Fitting a minibinder to a TonB C-terminal domain

How do you grip a surface where oily side chains and exposed backbone lie among charged groups? That is the problem posed by our target, a TonB C-terminal domain-containing protein from Vibrionales. A partner has to cover the nonpolar patches while compensating the polar groups that it takes away from water.

The target sequence is: MRYLVFLLCFLPPTAFSDDSLINPVAKKIKASVIKGLNKSNTDMYGYCDLMIEMKHSKGYTRIKKVRTSGDSKVCKQAKKHLPKKKKFKYSFPEKYIRLHITD

Our starting binder, 80 residues long, is: SDEEKLMKIILLITEFLISAQRQIAEFEEWQRLGEEGYDDDVYDPDGARGPEQDERDFKEEMAEMFRHTMEKIAAVLAAQ

Modelled complex:
Amino acid sequence: MRYLVFLLCFLPPTAFSDDSLINPVAKKIKASVIKGLNKSNTDMYGYCDLMIEMKHSKGYTRIKKVRTSGDSKVCKQAKKHLPKKKKFKYSFPEKYIRLHITD
Amino acid sequence: SDEEKLMKIILLITEFLISAQRQIAEFEEWQRLGEEGYDDDVYDPDGARGPEQDERDFKEEMAEMFRHTMEKIAAVLAAQ
């Protein structure tokens, strides 16, 4: 019981700007975006914060919507390389995923 | 043992509560981004737009998160 209370007190109050370290689906999505950016040889300056709404079905999740903030050119390129048609297996159904894309 | 099962169940409930609190905060940010007149890329053929649909979608996913947690708890209770 004491450790439960302790864990609640040490929850990070700050929202992560990038979930790829803690969410395996987010990690796969980010890897796909980075691979696409590297392949396109896009030279970008700045950042994009992606907020991705996921849709969960039995056993699989997929990208439903994306909203962005940051540098418009970086965000446009990042959105082009999202794996929009891919389905991902998931262990925990989190609706929102954040990714931070930078050069 | 019964004590091990209880500990596992406590951890599952804690995980759900932490995740739920985070998703509520994320939903608020999601709504804020939508209010800025932002045209989102919609990849779901059934995806309608608007704050009422966003709220329904959020509630549905919160219910799924709860159902997922209850399924895991039931599995712990059924274990030998």

All the structures and binding effects here come from computation, and none has been measured.

At the start, the binder's first helix lies across target M51, F92 and Y96. A short strand and loop run alongside target K64 to V66, and the second helix meets target H56 and the loop from S91 to K95. We compare each mutant with the best design so far, the incumbent.

1. F to L at position 27, with D to F at position 41, is expected to leave affinity for the target intact. Leucine rests against target Y96 as phenylalanine does. Binder F41 gives up the backbone hydrogen bond to target V66, though new hydrogen bonds to target E94 elsewhere may compensate. We keep the starting design.

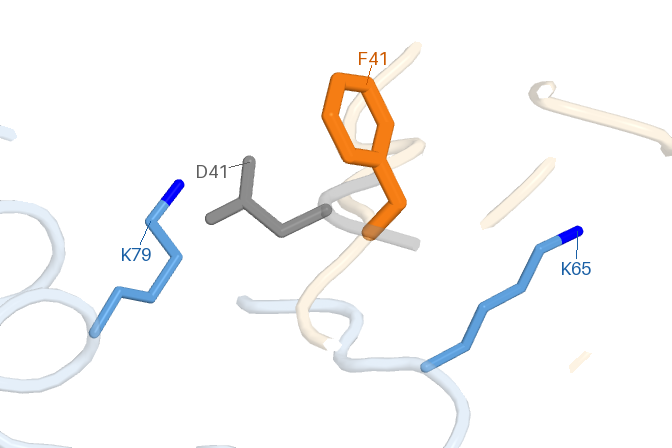
D to F at position 41, with the old side chain in gray, the new one in orange, and target K65 and K79 in blue. Only one of the repeated predictions is pictured each time, with dashes for its possible hydrogen bonds; a bond that most other predictions lack is treated as absent in the text.

2. D to P at position 57 versus the incumbent: predicted to be equivalent. Proline loses a salt bridge to target K64, but also removes a negative charge from beside target E53. The effects may cancel, and the edit is not kept.

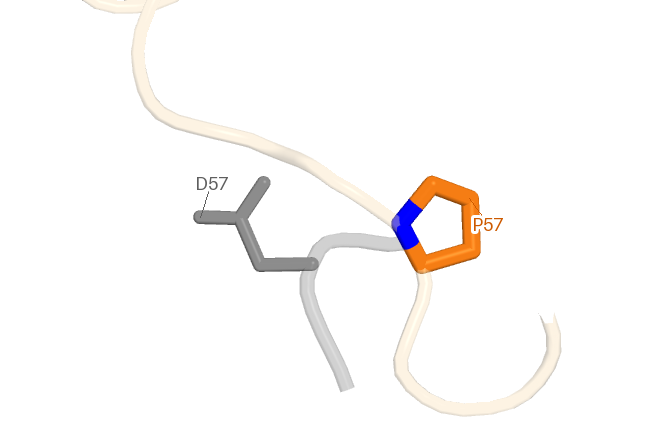
D to P at position 57, with the old binder laid onto the new pose and no target residue near enough to draw.

3. Y to L at position 43 seems to leave predicted affinity intact. Leucine no longer reaches target V66 or K84, yet still touches I63 and keeps the backbone hydrogen bond to K64. The ring appears dispensable, but the incumbent stays.

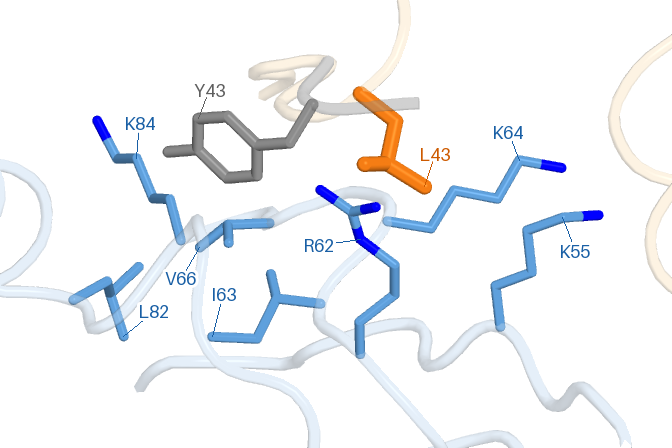
Y to L at position 43, with target I63, K64, V66 and K84.

4. The computed effect of E to R at position 29 plus D to A at position 44 is neutral. Arginine stays against target M51 while bringing like charge near R98. Alanine forfeits salt bridges to target K55 and R62 but gains a backbone hydrogen bond to K64, a possible offset. Neither edit goes forward.

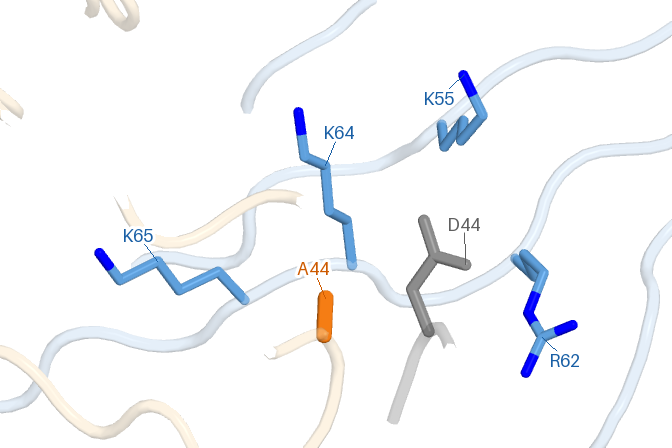
D to A at position 44, with target K55, R62, K64 and K65.

5. Give the binder E to H at position 61, and it is predicted to bind far better. Glutamate hydrogen-bonds to target H56 and lies against H56 and K95. Histidine keeps that packing, adds target P93, and hydrogen-bonds instead to the backbone of P93 and K95. A ring that can both donate and accept hydrogen bonds plausibly suits this loop. This mutant becomes the incumbent.

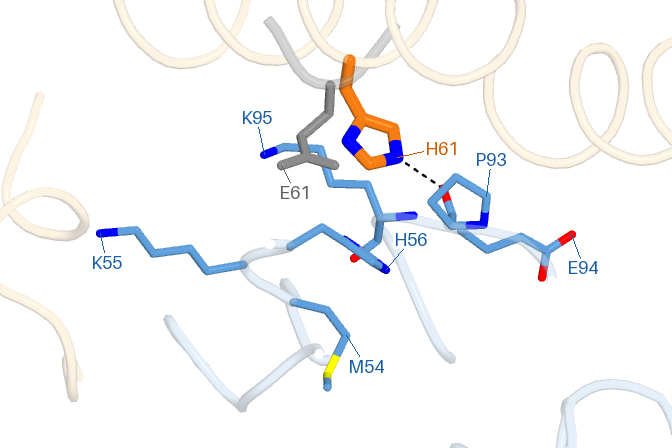
E to H at position 61, with target H56, P93, E94 and K95.

6. The mutant with D to A at position 44 and H to N at position 61 is modelled as a far worse binder than the incumbent. Asparagine still bonds to the backbone of target P93, but loses the K95 hydrogen bond and H56 contact. Alanine loses its salt bridges, this time without a backbone bond to target K64. Either edit could contribute.

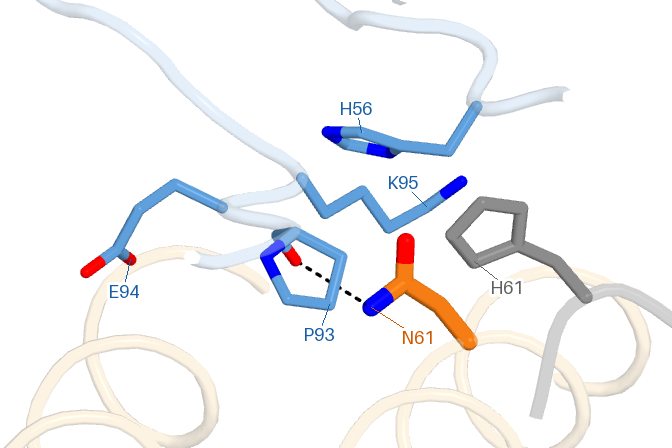
H to N at position 61, with target H56, P93, E94 and K95.

7. S to Y at position 19, with E to D at position 29, is expected to lower affinity. Tyrosine trades serine's contacts with target F92 and E94 for P93, and binder E15 and F16 come away from target F92. Aspartate gains a salt bridge to target R98. The bulky ring may unsettle the helix, though the pair leaves this unproven.

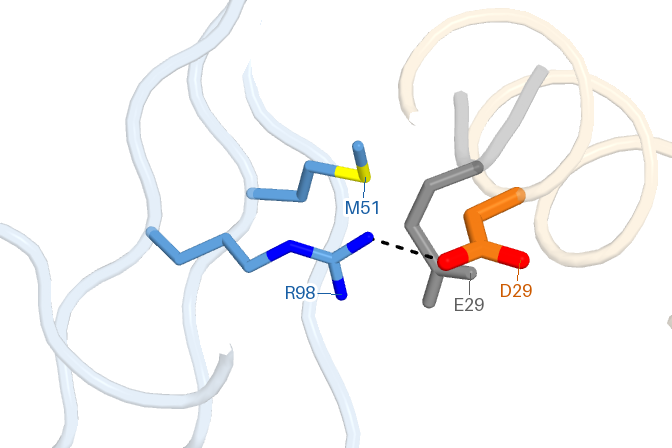
E to D at position 29, with target M51 and R98.

8. The predicted effect of Q to D at position 23 is a large reduction in binding. Glutamine lies against target E94 and Y96 and hydrogen-bonds to the backbone of K95 and Y96. Aspartate only grazes this stretch, probably because it is shorter, lacks a side-chain donor and carries the same charge as target E94.

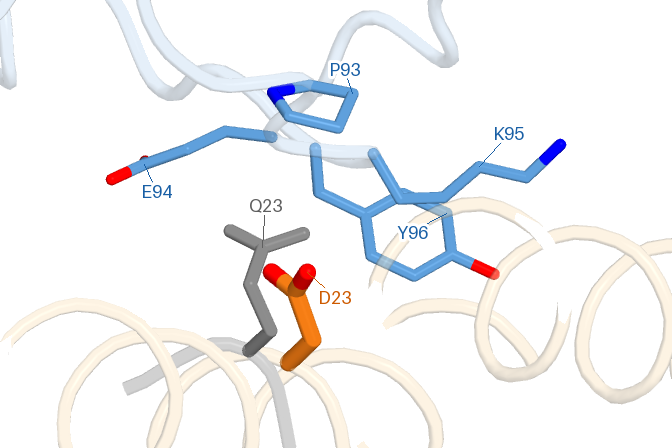
Q to D at position 23, with target P93, E94, K95 and Y96.

9. If the binder receives K to L at position 72, it is predicted to bind worse. Lysine hydrogen-bonds to the backbone of target S91, whereas leucine finds no lasting contact. That long polar side chain may tether the edge of the interface.

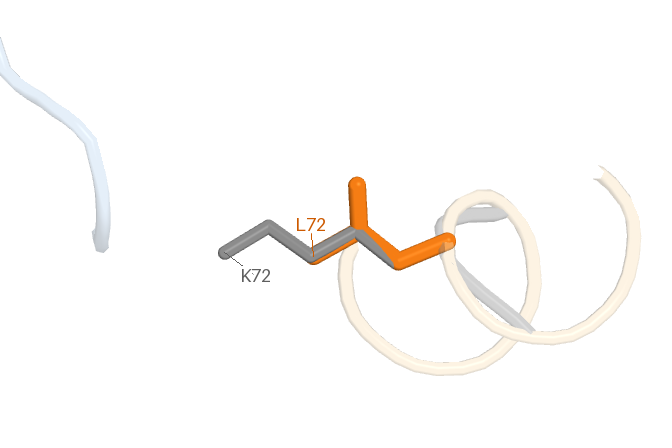
K to L at position 72, with the old binder superimposed on the new pose and no target residue in drawing range.

10. The mutant with Q to R at position 23 is a worse predicted binder than the incumbent. Arginine might seem a natural partner for target E94, but hardly reaches it, and the backbone bonds to target K95 and Y96 disappear. With both charges disfavored here, glutamine's amide and reach are probably what matter.

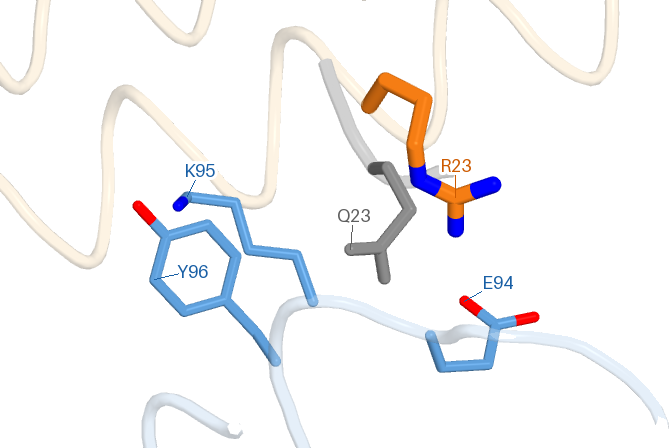
Q to R at position 23, with target E94, K95 and Y96.

11. Q to M at position 31 is expected to preserve affinity. Both side chains merely brush target R67, so there seems little to gain or lose. We keep glutamine.

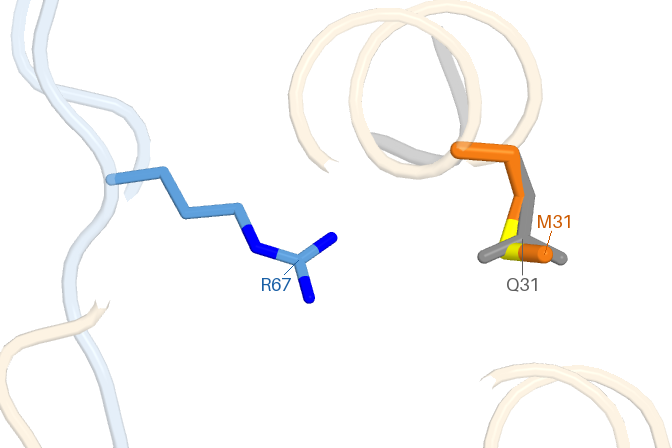
Q to M at position 31, with target R67.

12. E to W at position 15 plus G to Q at position 34, versus the incumbent: predicted to be weaker. Tryptophan, like glutamate, leans on target F92, and glutamine adds a hydrogen bond to target R67. Meanwhile, binder F16 leaves target F92 and binder G47 loses its bond to target K65. The added bulk may disturb neighboring contacts.

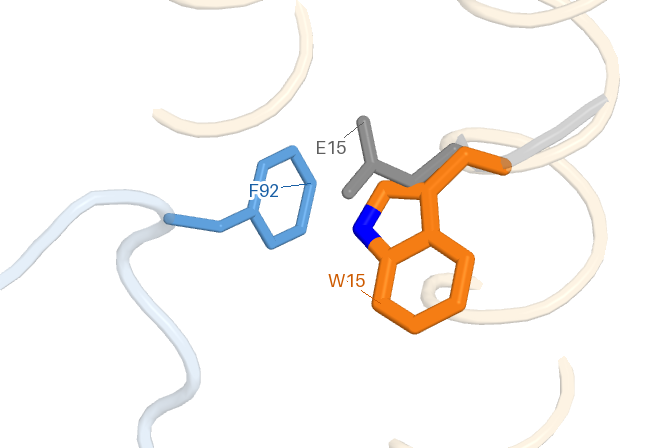
E to W at position 15 beside target F92, with the old binder laid onto the new pose.

13. S to K at position 19 appears to leave computed affinity unchanged. Lysine keeps serine's packing against target F92 and E94 but loses the hydrogen bond to E94, which therefore looks optional. Serine stays.

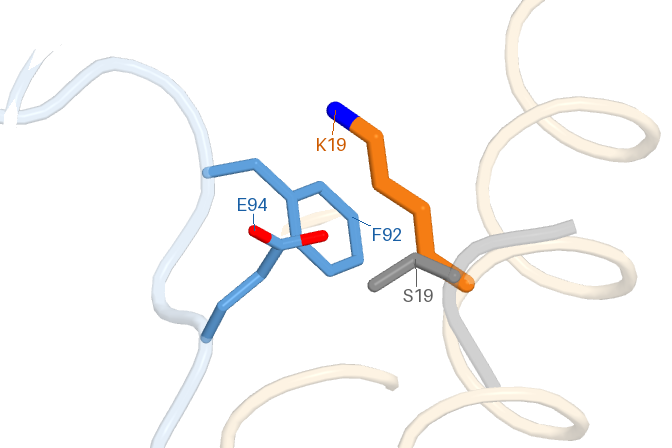
S to K at position 19, with target F92 and E94.

14. The modelled effect of D to E at position 41 with Y to F at position 43 is neutral. Backbone pairing with target V66 and K64 survives, the acid's salt bridge moves from target K79 to K84, and phenylalanine also reaches target L82. These conservative edits seem to do the same job, and the incumbent stands.

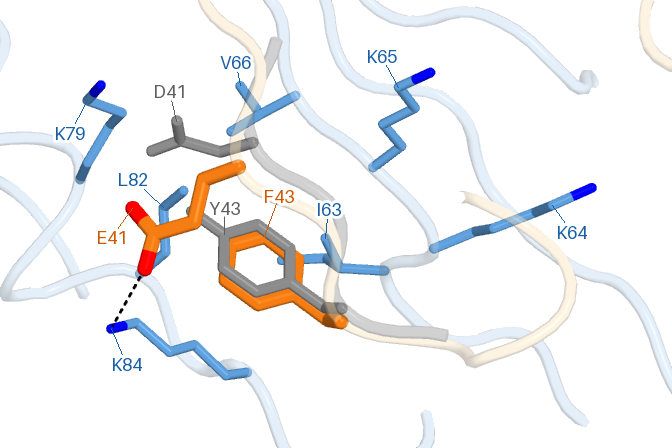
Y to F at position 43 and D to E at position 41, with target K64, V66, K79, L82 and K84.

15. Given E to W at position 29 and H to E at position 61, the binder is predicted to bind far worse. Tryptophan preserves contact with target M51 and R98. Glutamate keeps only packing against target K95, losing histidine's backbone bonds. Since this reverses the edit tested alone in mutant 5, position 61 is the likelier cause.

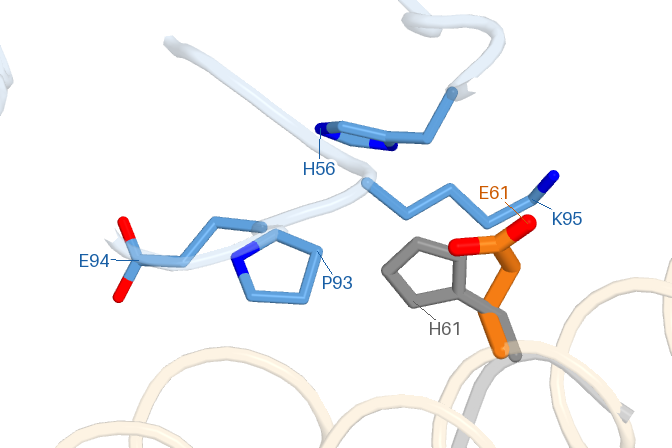
H to E at position 61, with target H56, P93, E94 and K95.

16. The mutant with E to Y at position 26 and D to E at position 41 is a better predicted binder than the incumbent. Tyrosine sacrifices a salt bridge to target R98 but still covers M51, Y96 and R98, and replaces like-charge proximity to target D19 with a hydrogen bond. Binder E41 keeps backbone pairing with target V66 but loses K79. Mutant 14 hints that tyrosine matters more, without isolating it. Both edits enter the incumbent.

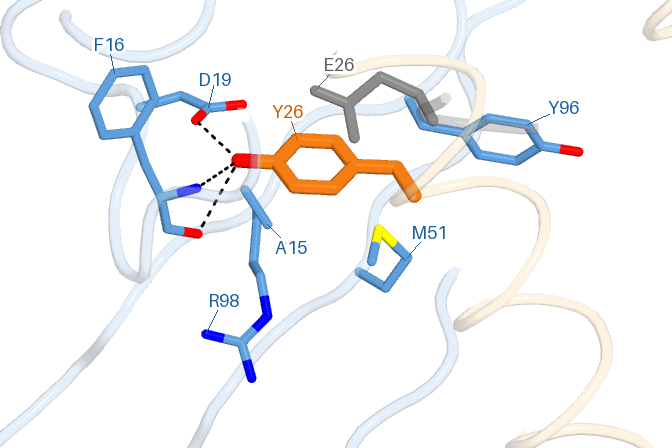
E to Y at position 26, with target D19, M51, Y96 and R98.

17. E to F at position 15, with G to D at position 34, is expected to lower affinity. Phenylalanine maintains contact with target F92, and aspartate forms a salt bridge with target R67, which glycine scarcely meets. The contacts do not explain the decline.

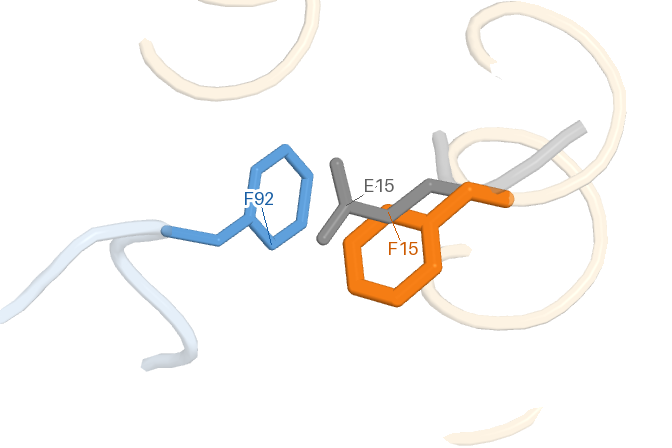
E to F at position 15, with target F92.

18. W to Q at position 30 plus H to D at position 68, versus the incumbent: computed to be weaker. Glutamine retains target M51, R67 and Y96 but lets go of E53, K65 and V66. Aspartate retains target P93 but loses F92 and the backbone bond to S91. Both smaller residues cover less surface, so either may be responsible.

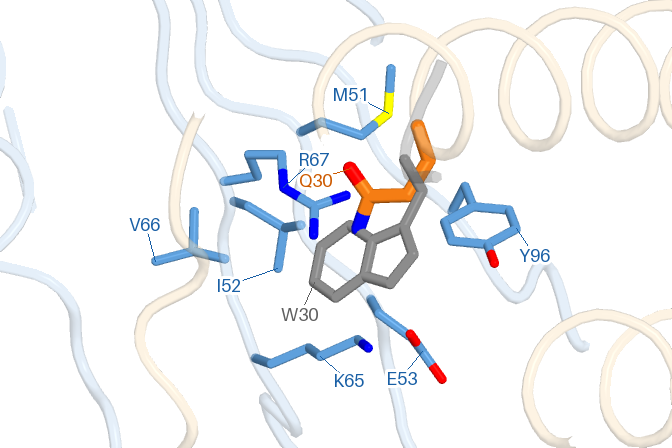
W to Q at position 30, with target M51, E53, K65, V66, R67 and Y96.

The best design overall is mutant 16, which carries Y26, E41 and H61 and is predicted to bind far better than the start, with a confidently modelled interface.

Its sequence is: SDEEKLMKIILLITEFLISAQRQIAYFEEWQRLGEEGYDDEVYDPDGARGPEQDERDFKEHMAEMFRHTMEKIAAVLAAQ

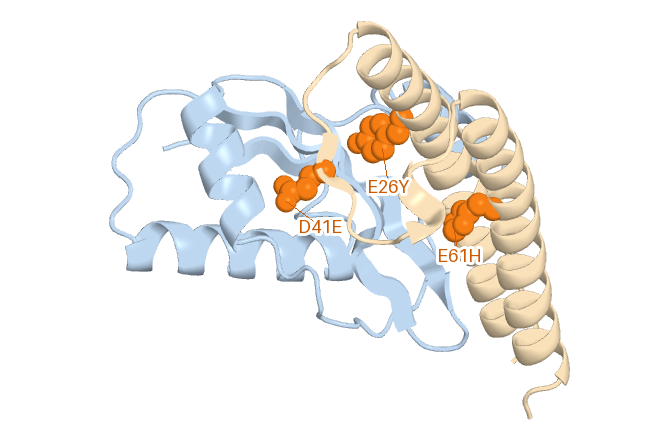
The final complex, with the target in pale blue, the binder in pale orange, and side chains that differ from the start as orange spheres.

So what does this target want? Above all, the predictions favor side chains that hydrogen-bond to its backbone between S91 and Y96: histidine at binder position 61, glutamine at 23 and lysine at 72. On the softer evidence of paired edits, they favor rings too: binder Y26 beside target D19, binder W30 across the strands, and binder H68 against target F92 and P93.

There is more freedom where the binder pairs backbone to backbone with the target: position 43 accepts leucine or an aromatic ring, and 41 accepts either acid or even phenylalanine. The predictions argue against charge at binder position 23, glutamate at 61, leucine at 72, and combining an aromatic at 15 with a larger residue at 34. A new salt bridge is no assurance of better predicted binding on this charged surface.